# A nanobody against an actinomycete ester cyclase

Our starting design is a 116-residue nanobody, set against an ester cyclase from Actinomycetota with its CDR2 and CDR3 loops making most of the contact.

Target sequence: MSDYKALVQEMFRAIAAGGDVDAAVDRYLAEDFVEHEEIPGMDNTRDTPRQLFTMMQTAISDFHVDVHDLIQEGDKVVARVSFVGTHTDEFMGIPARGNPVSINAIDVLQFRGDQCVAHWGVMDMADALAQMGAGPPA

Starting nanobody: QVQLQESGGGLVQAGGSLRLSCVASGRTLENMAFVWFRQAPGKERKFVAAIEGKMSLYAESVKGRFTISRDNAKNTVHLQMNSLKPEDTAVYYCHSYDRKEKKEYWGKGTQVTVSS

Structure prediction before any mutation:
């Protein structure tokens, strides 16, 4: 039985601050990867996590993933995580105020060999924007 | 230089709908992220909804009731507000960030008042 939990930890480390998100997507997500989490306006391909993690890595200093639980059953891993760091650059039109950010998520990842082929999950992006704040008018 | 002008505010009964518009003049919308904020009297300004490219995000308090959209041909961003509640009463501000200039822009706001 392959240890997909170790792969999930590698994937989350690869997108942390200083990592190359494009390289991580190419290495860990299959070409036929399907994104099942619906985000308005985004497609169901590996371009969705590529865009989201590029945006987060750009806007959040010391961006990293705190892994709280990893549970494997067969070819699937369930991960309970937080995406963590400090908001130091603009995100979705919100200028940085230096606020700490912790974005809770639950992810279900399905594997084929060394690559993830499907993702289901929820990530509280609206809470992330609230944590970044509507600071006082500039 | 970009200027933002909001319209569409007004008085509406609870359960009603309003459509806010924010017209941007100057550069094209393609390079800009747009955010709606609101500020109730005596309260801090709060995030409502954001749109960048095709992605849109919402505050939890408005999710399912409000829809942000953009019409690039008219340089306009809209906020469709349905099932309005008295707690939605606020001045609504359109905000934009131009990544090329790294500069933010604010409208002057439009009043929305929801009566019970």
């Amino acid at each position: 039985m392959s240890d997909y939990k170790a792969l999930v930890q590698e994937m989350f480390r690869a997108i942390a601050a200083g990592g190359d998100v494009d390289a991580a997507v190419d290495r860990y997500l299959a070409e036929d990867f399907v994104e099942h989490e619906e985000i308005p306006g985004m497609d169901n391909t590996r371009d969705t996590p590529r865009q989201l993690f590029t945006m987060m890595q750009t806007a959040i200093s010391d961006f990293h993933v705190d892994v709280h639980d990893l549970i494997q059953e067969g070819d699937k891993v369930v991960a309970r995580v937080s995406f963590v760091g400090t908001h130091t650059d603009e995100f979705m039109g919100i200028p940085a105020r230096g606020n700490p950010v912790s974005i809770n998520a639950i992810d279900v990842l399905q594997f084929r060999g060394d690559q993830c082929v499907a993702h289901w999950g929820v990530m509280d992006m609206a809470d992330a924007l609230a944590q970044m704040g509507a600071g006082p008018p500039a | 230089q970009v200027q933002l002008q909001e319209s569409g505010g007004g008085l509406v009964q609870a359960g009603g709908s309003l459509r806010l518009s924010c017209v941007a003049s100057g550069r094209t919308l393609e390079n800009m992220a747009f955010v709606w904020f609101r500020q109730a009297p005596g309260k801090e300004r709060k995030f409502v909804a954001a749109i960048e490219g095709k992605m849109s995000l919402y505050a939890e308090s408005v999710k399912g009731r409000f829809t942000i959209s953009r019409d690039n041909a008219k340089n306009t961003v809209h906020l469709q507000m349905n099932s309005l509640k008295p707690e939605d009463t606020a001045v609504y501000y359109c905000h934009s960030y131009d990544r090329k200039e790294k500069k933010e822009y604010w409208g002057k706001g439009t009043q929305v008042t929801v009566s019970s």

Residues are numbered sequentially along each chain, without an antibody numbering scheme. Every structure and every rise or fall in binding here is a computational prediction, unconfirmed by measurement.

The nanobody's A50, E52, M55 and L57 gather around M92, in a target loop. Its H95, Y97, R99 and E104 follow that loop along E90, G93 and P95, while its F47 and L57 reach the target's helical L129. Each variant is made from the baseline, the best design so far, and compared with it.

## CDR2 and the CDR3 rim

Does K54→L reduce binding to the target? Yes, it is predicted to, and the baseline stays. This CDR2 lysine only grazes the target's P40 and G41, and the leucine variant cannot be placed reliably. Such an exposed spot may suit a charged side chain better, though the contacts leave the cause open.

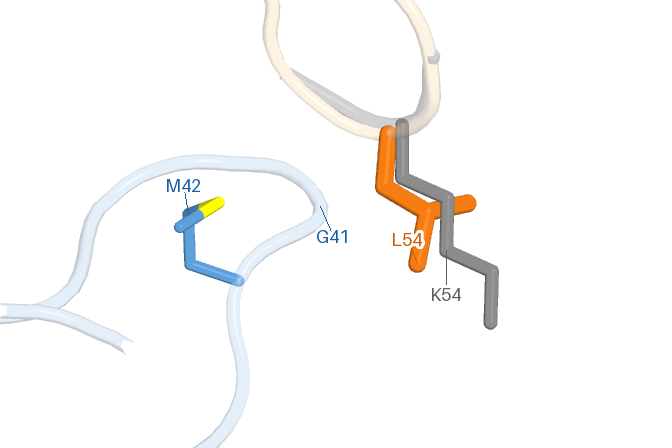
K54→L overlaid on the baseline complex near target G41 and M42, with the old side chain gray, the new one orange and target residues blue. These views use one predicted model apiece and draw its polar contacts as dashes; the text counts only contacts that most of the models share.

Compare the G53→E variant with the baseline: which binds more tightly? The baseline does, by prediction, and we keep it. This CDR2 glycine has no lasting contact with the target, yet glutamate leaves the binding arrangement uncertain. Perhaps the turn needs backbone angles that glycine adopts most easily.

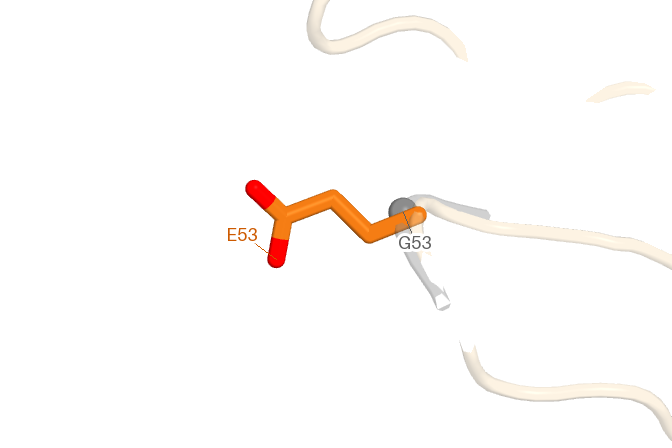
G53→E overlaid on the baseline complex, with no target residue near enough to draw.

Does binding rise after S56→M and Y97→H together? Yes, predicted binding rises, and both are carried forward. In CDR2, serine only brushes the target's P40, whereas methionine rests against it and forms a backbone-to-backbone hydrogen bond with it. In CDR3, histidine keeps tyrosine's contact with target E90 but gives up G93. The firmer hold on P40 may help, but neither substitution can be credited alone.

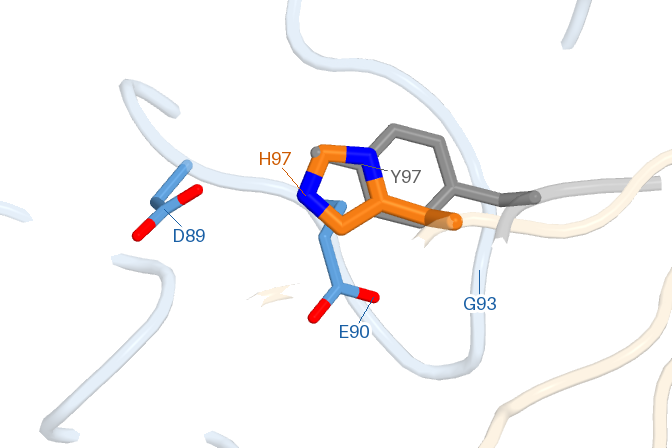
Y97→H beside target D89, E90 and G93.

## Around the target's M92

Where does the E52→P variant stand relative to the baseline? Far behind in predicted binding, so it is dropped. This CDR2 glutamate lies against the target's M55 and M92, close to the like charge of target E90. Proline removes that charge, but no dependable complex emerges. Its short ring may sacrifice packing or distort the backbone.

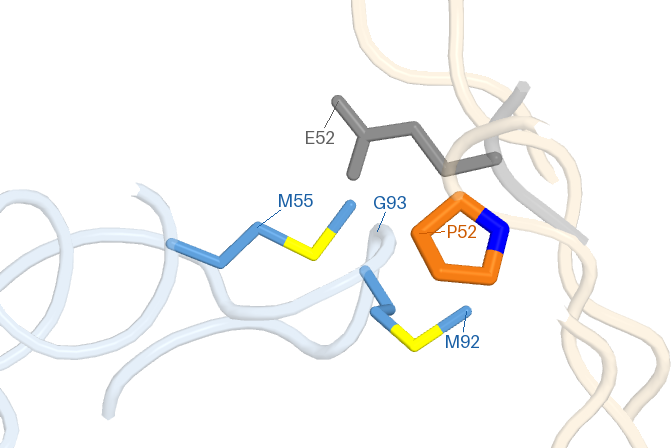
E52→P overlaid on the baseline complex near target M55, M92 and G93.

Does E52→R reduce binding? No, it increases it in the model, and this becomes the baseline. Arginine still lies against the target's M92 and now forms a salt bridge with E90. Exchanging repulsion for attraction plausibly outweighs what is lost: this position's contact with target M55, and that of the nanobody's A33 with M92.

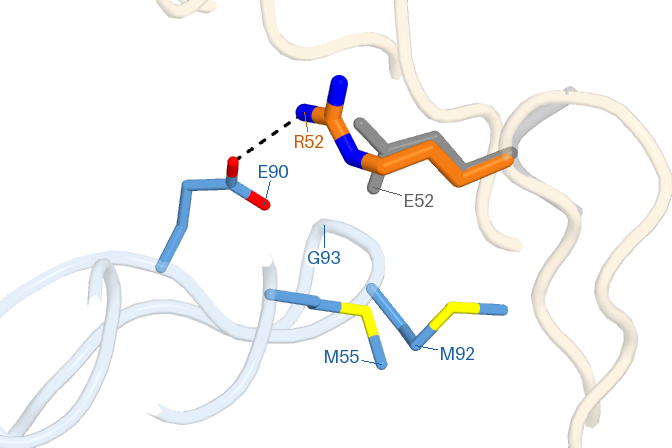
E52→R among target M55, E90, M92 and G93.

Which binds more tightly, the L57→M variant or the baseline? The variant is expected to, and we adopt it. Methionine keeps this CDR2 leucine's contacts with target M92, M125 and L129, though not F91. Elsewhere, the nanobody's V35 now meets target I94, its F37 meets G133, and its R45 makes a backbone hydrogen bond with G135, while its F47 leaves A134. A flexible, unbranched side chain may let the whole face settle more closely.

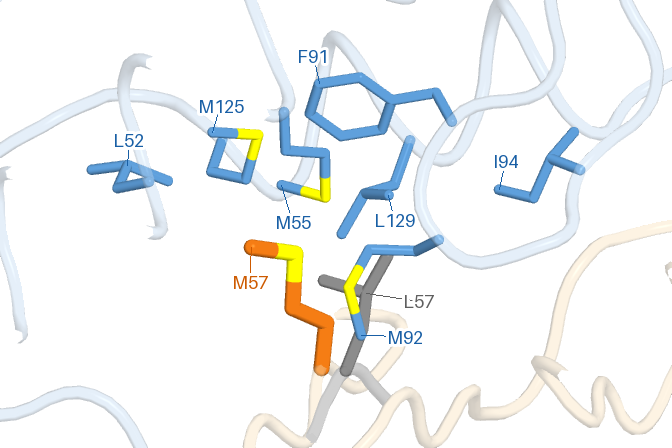
L57→M among target L52, M55, F91, M92, I94, M125 and L129.

## Along the target's loop from D89 to P95

Can we expect binding to rise after I51→T and E104→D? No, it falls sharply in the prediction, and neither is kept. I51 in CDR2 hardly reaches the target's M92, while E104 in CDR3 leans on its P95. The variant has no well-defined placement. Threonine may weaken the nanobody's core, or aspartate may be too short, but we cannot separate the effects.

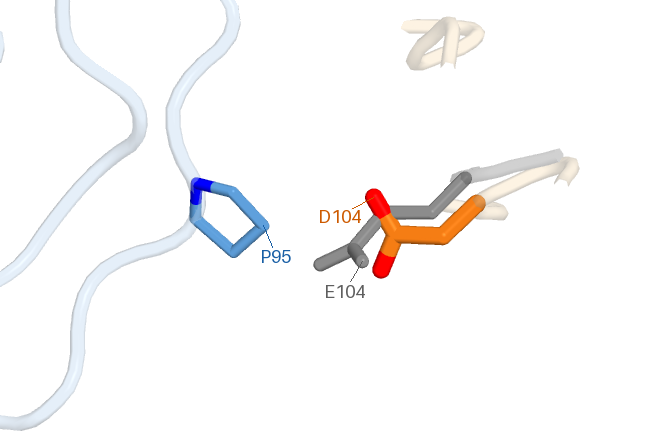
E104→D overlaid on the baseline complex beside target P95.

Where would you place the A33→L variant? Far behind the baseline, computationally, and we discard it. This CDR1 alanine skims the target's E90, M92 and G93, and with leucine the model finds no convincing fit. Light contact need not mean spare room: the larger side chain probably crowds the target loop.

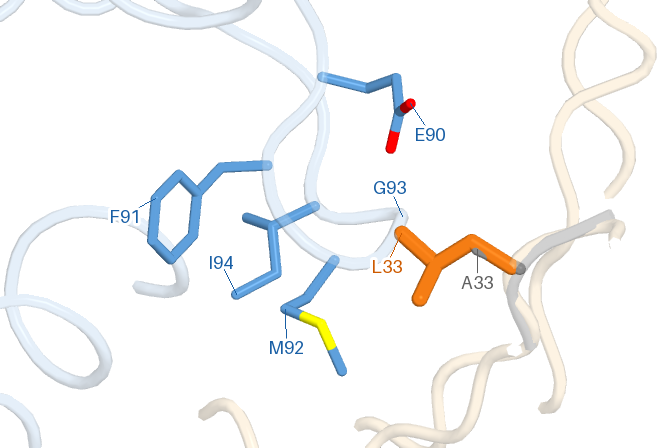
A33→L overlaid on the baseline complex along target E90 to I94.

Do R52→V and R99→K together reduce binding? Yes, predicted binding drops steeply, and both arginines stay. Each forms a salt bridge with the target's E90. R52 also touches its M92, and R99, in CDR3, hydrogen-bonds to the E90 backbone. The variant cannot be positioned with confidence. Valine has no charge and lysine offers fewer hydrogen bonds, so either could contribute.

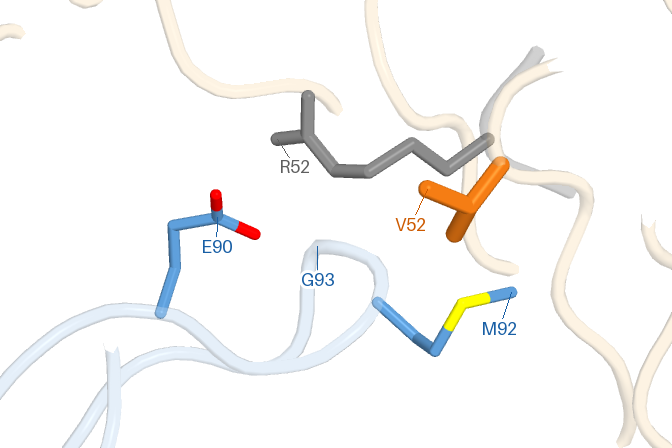
R52→V overlaid on the baseline complex near target E90, M92 and G93.

Now compare R52→K with the baseline: which binds more tightly? The model favors the baseline, so arginine remains. Lysine keeps both the salt bridge to target E90 and the packing on M92, so the contacts do not explain the loss. Arginine's broad, flat tip may serve both partners better than a positive charge alone can.

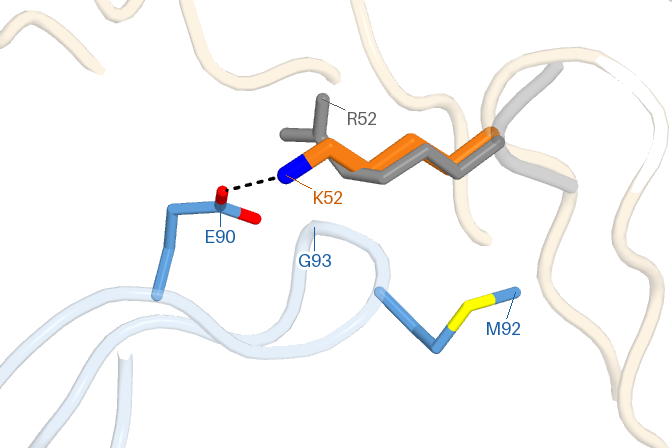
R52→K beside target E90, M92 and G93.

Does binding rise after V35→Y? No, it is computed to fall a long way, and valine stays. At the end of CDR1, valine nestles against the target's G93 and I94, while the tyrosine variant yields no trustworthy complex. An aromatic ring is probably too large for this spot.

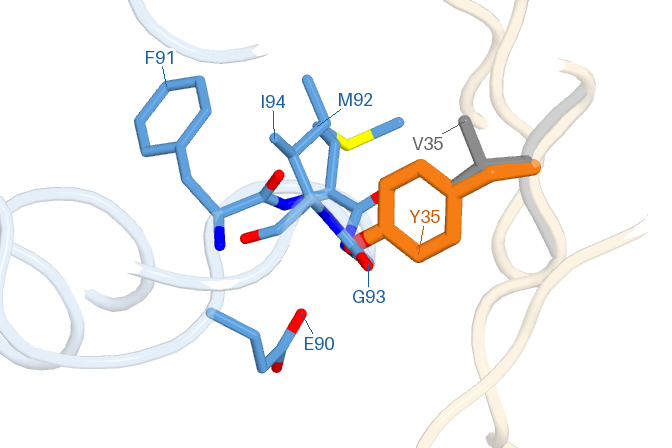
V35→Y overlaid on the baseline complex along target E90 to I94.

Where does the K102→R variant stand? About level with the baseline in predicted binding, and it is not carried forward. This CDR3 lysine makes only glancing contact with the target's D89, and arginine holds no consistent contact. A nearby opposite charge seems to offer little when the side chain sits at the fringe.

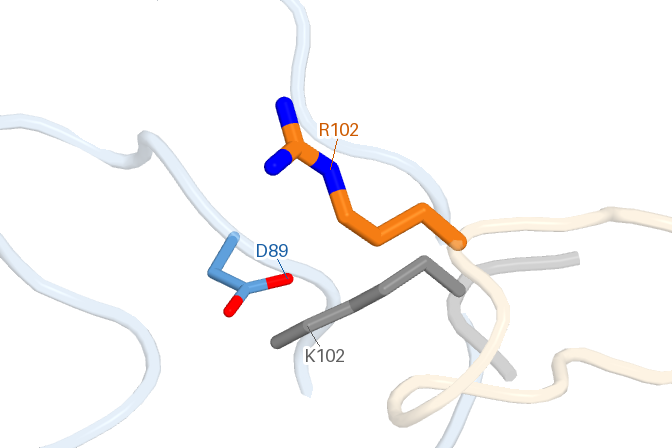
K102→R near target D89.

## The hydrophobic center and its borders

Does M57→N reduce binding? Yes, greatly, according to the prediction, and methionine stays. It sits against the target's M92, M125 and L129, and asparagine leaves the docking unresolved. Since leucine also packs here, the likely problem is a short polar amide among hydrophobic neighbors.

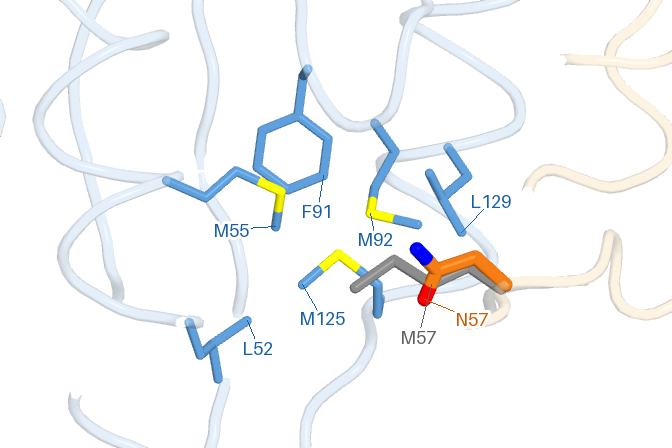
M57→N overlaid on the baseline complex near target L52, M55, F91, M92, M125 and L129.

Which binds more tightly, the baseline or a variant with V35→Y and I51→L? The baseline, by a wide predicted margin, so neither is kept. V35 contacts target G93 and I94, and I51 is only just within reach of M92. The variant finds no reliable seat. Tyrosine alone gives a similar result, so we learn only that leucine does not rescue it.

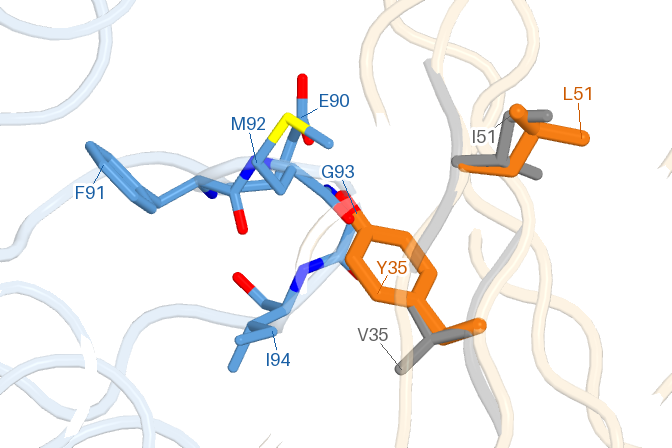
V35→Y with I51→L, overlaid on the baseline complex along target E90 to I94.

Does binding rise after A50→V? No, modelled binding falls heavily, and alanine stays. Its methyl group, at the start of CDR2, presses against the target's M92, and valine leaves no credible arrangement. Even this modest increase in size may push M92 out of place.

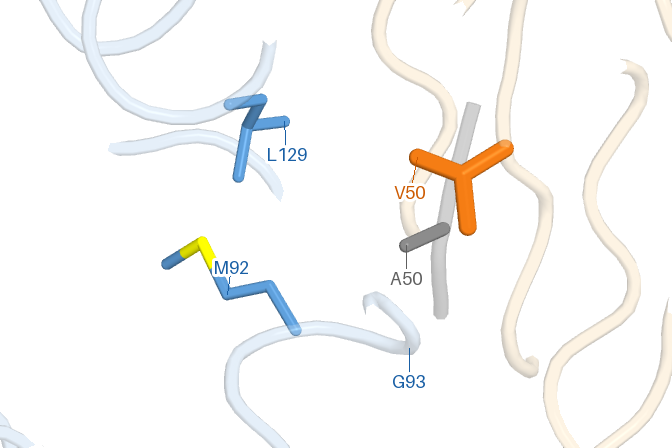
A50→V near target M92, G93 and L129.

Where does a variant with H95→R and E104→D stand? Far behind the baseline in the prediction, and both are dropped. Arginine preserves this CDR3 histidine's hydrogen bond to the target's G93 backbone and its contact with P95. Aspartate loses glutamate's contact with P95. E104→D has now appeared in two poor variants, which makes it suspect, but never alone.

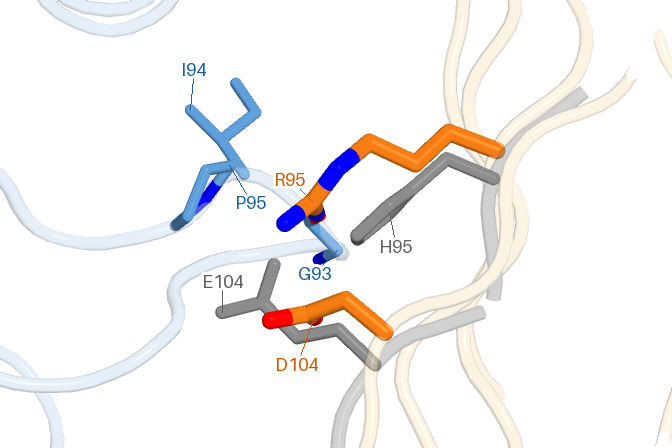
H95→R with E104→D beside target G93, I94 and P95.

Does A50→F reduce binding? Yes, the predicted loss is large, and the baseline stands. Alanine fits against the target's M92, whereas the phenylalanine variant has no dependable placement. With valine also disfavored, we can infer that this position has very little room, even for hydrophobic groups.

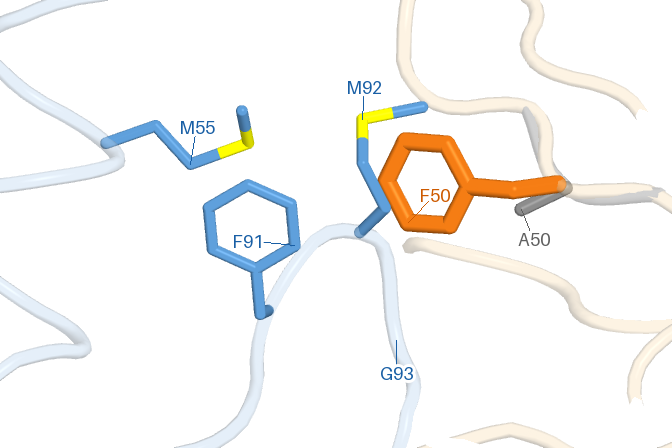
A50→F overlaid on the baseline complex near target M55, F91, M92 and G93.

## The whole interface

The best design overall carries E52→R, S56→M, L57→M and Y97→H. It is predicted to bind far better than the start, with a confidently modelled interface.

Final nanobody: QVQLQESGGGLVQAGGSLRLSCVASGRTLENMAFVWFRQAPGKERKFVAAIRGKMMMYAESVKGRFTISRDNAKNTVHLQMNSLKPEDTAVYYCHSHDRKEKKEYWGKGTQVTVSS

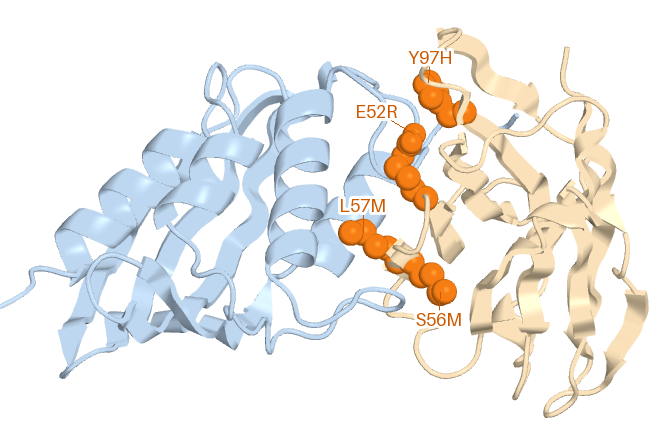
The final complex, with the target pale blue, the nanobody pale orange and the side chains that differ from the start as orange spheres.

What does this target want from a binder? The predictions favor a close fit around its loop from E90 to P95. Target E90 is met by the nanobody's R52 and R99, with H97 alongside, and arginine is preferred at 52 even over lysine. Target M92, M125 and L129 suit a flexible hydrophobic side chain at 57, with methionine ahead of leucine.

Around this center, the nanobody's M55 fills a largely hydrophobic patch including target I39, M42 and L52, and its M56 holds P40. Its H95 and E104 cover target P95, and its framework meets L129 and the stretch from G133 to P137.

The predictions also favor keeping the nanobody's A33, V35 and A50 small, and retaining its G53 and K54 despite their scant contact. They argue against added bulk facing target M92 to I94, an acid, proline or probably valine at 52, and a short polar side chain at 57.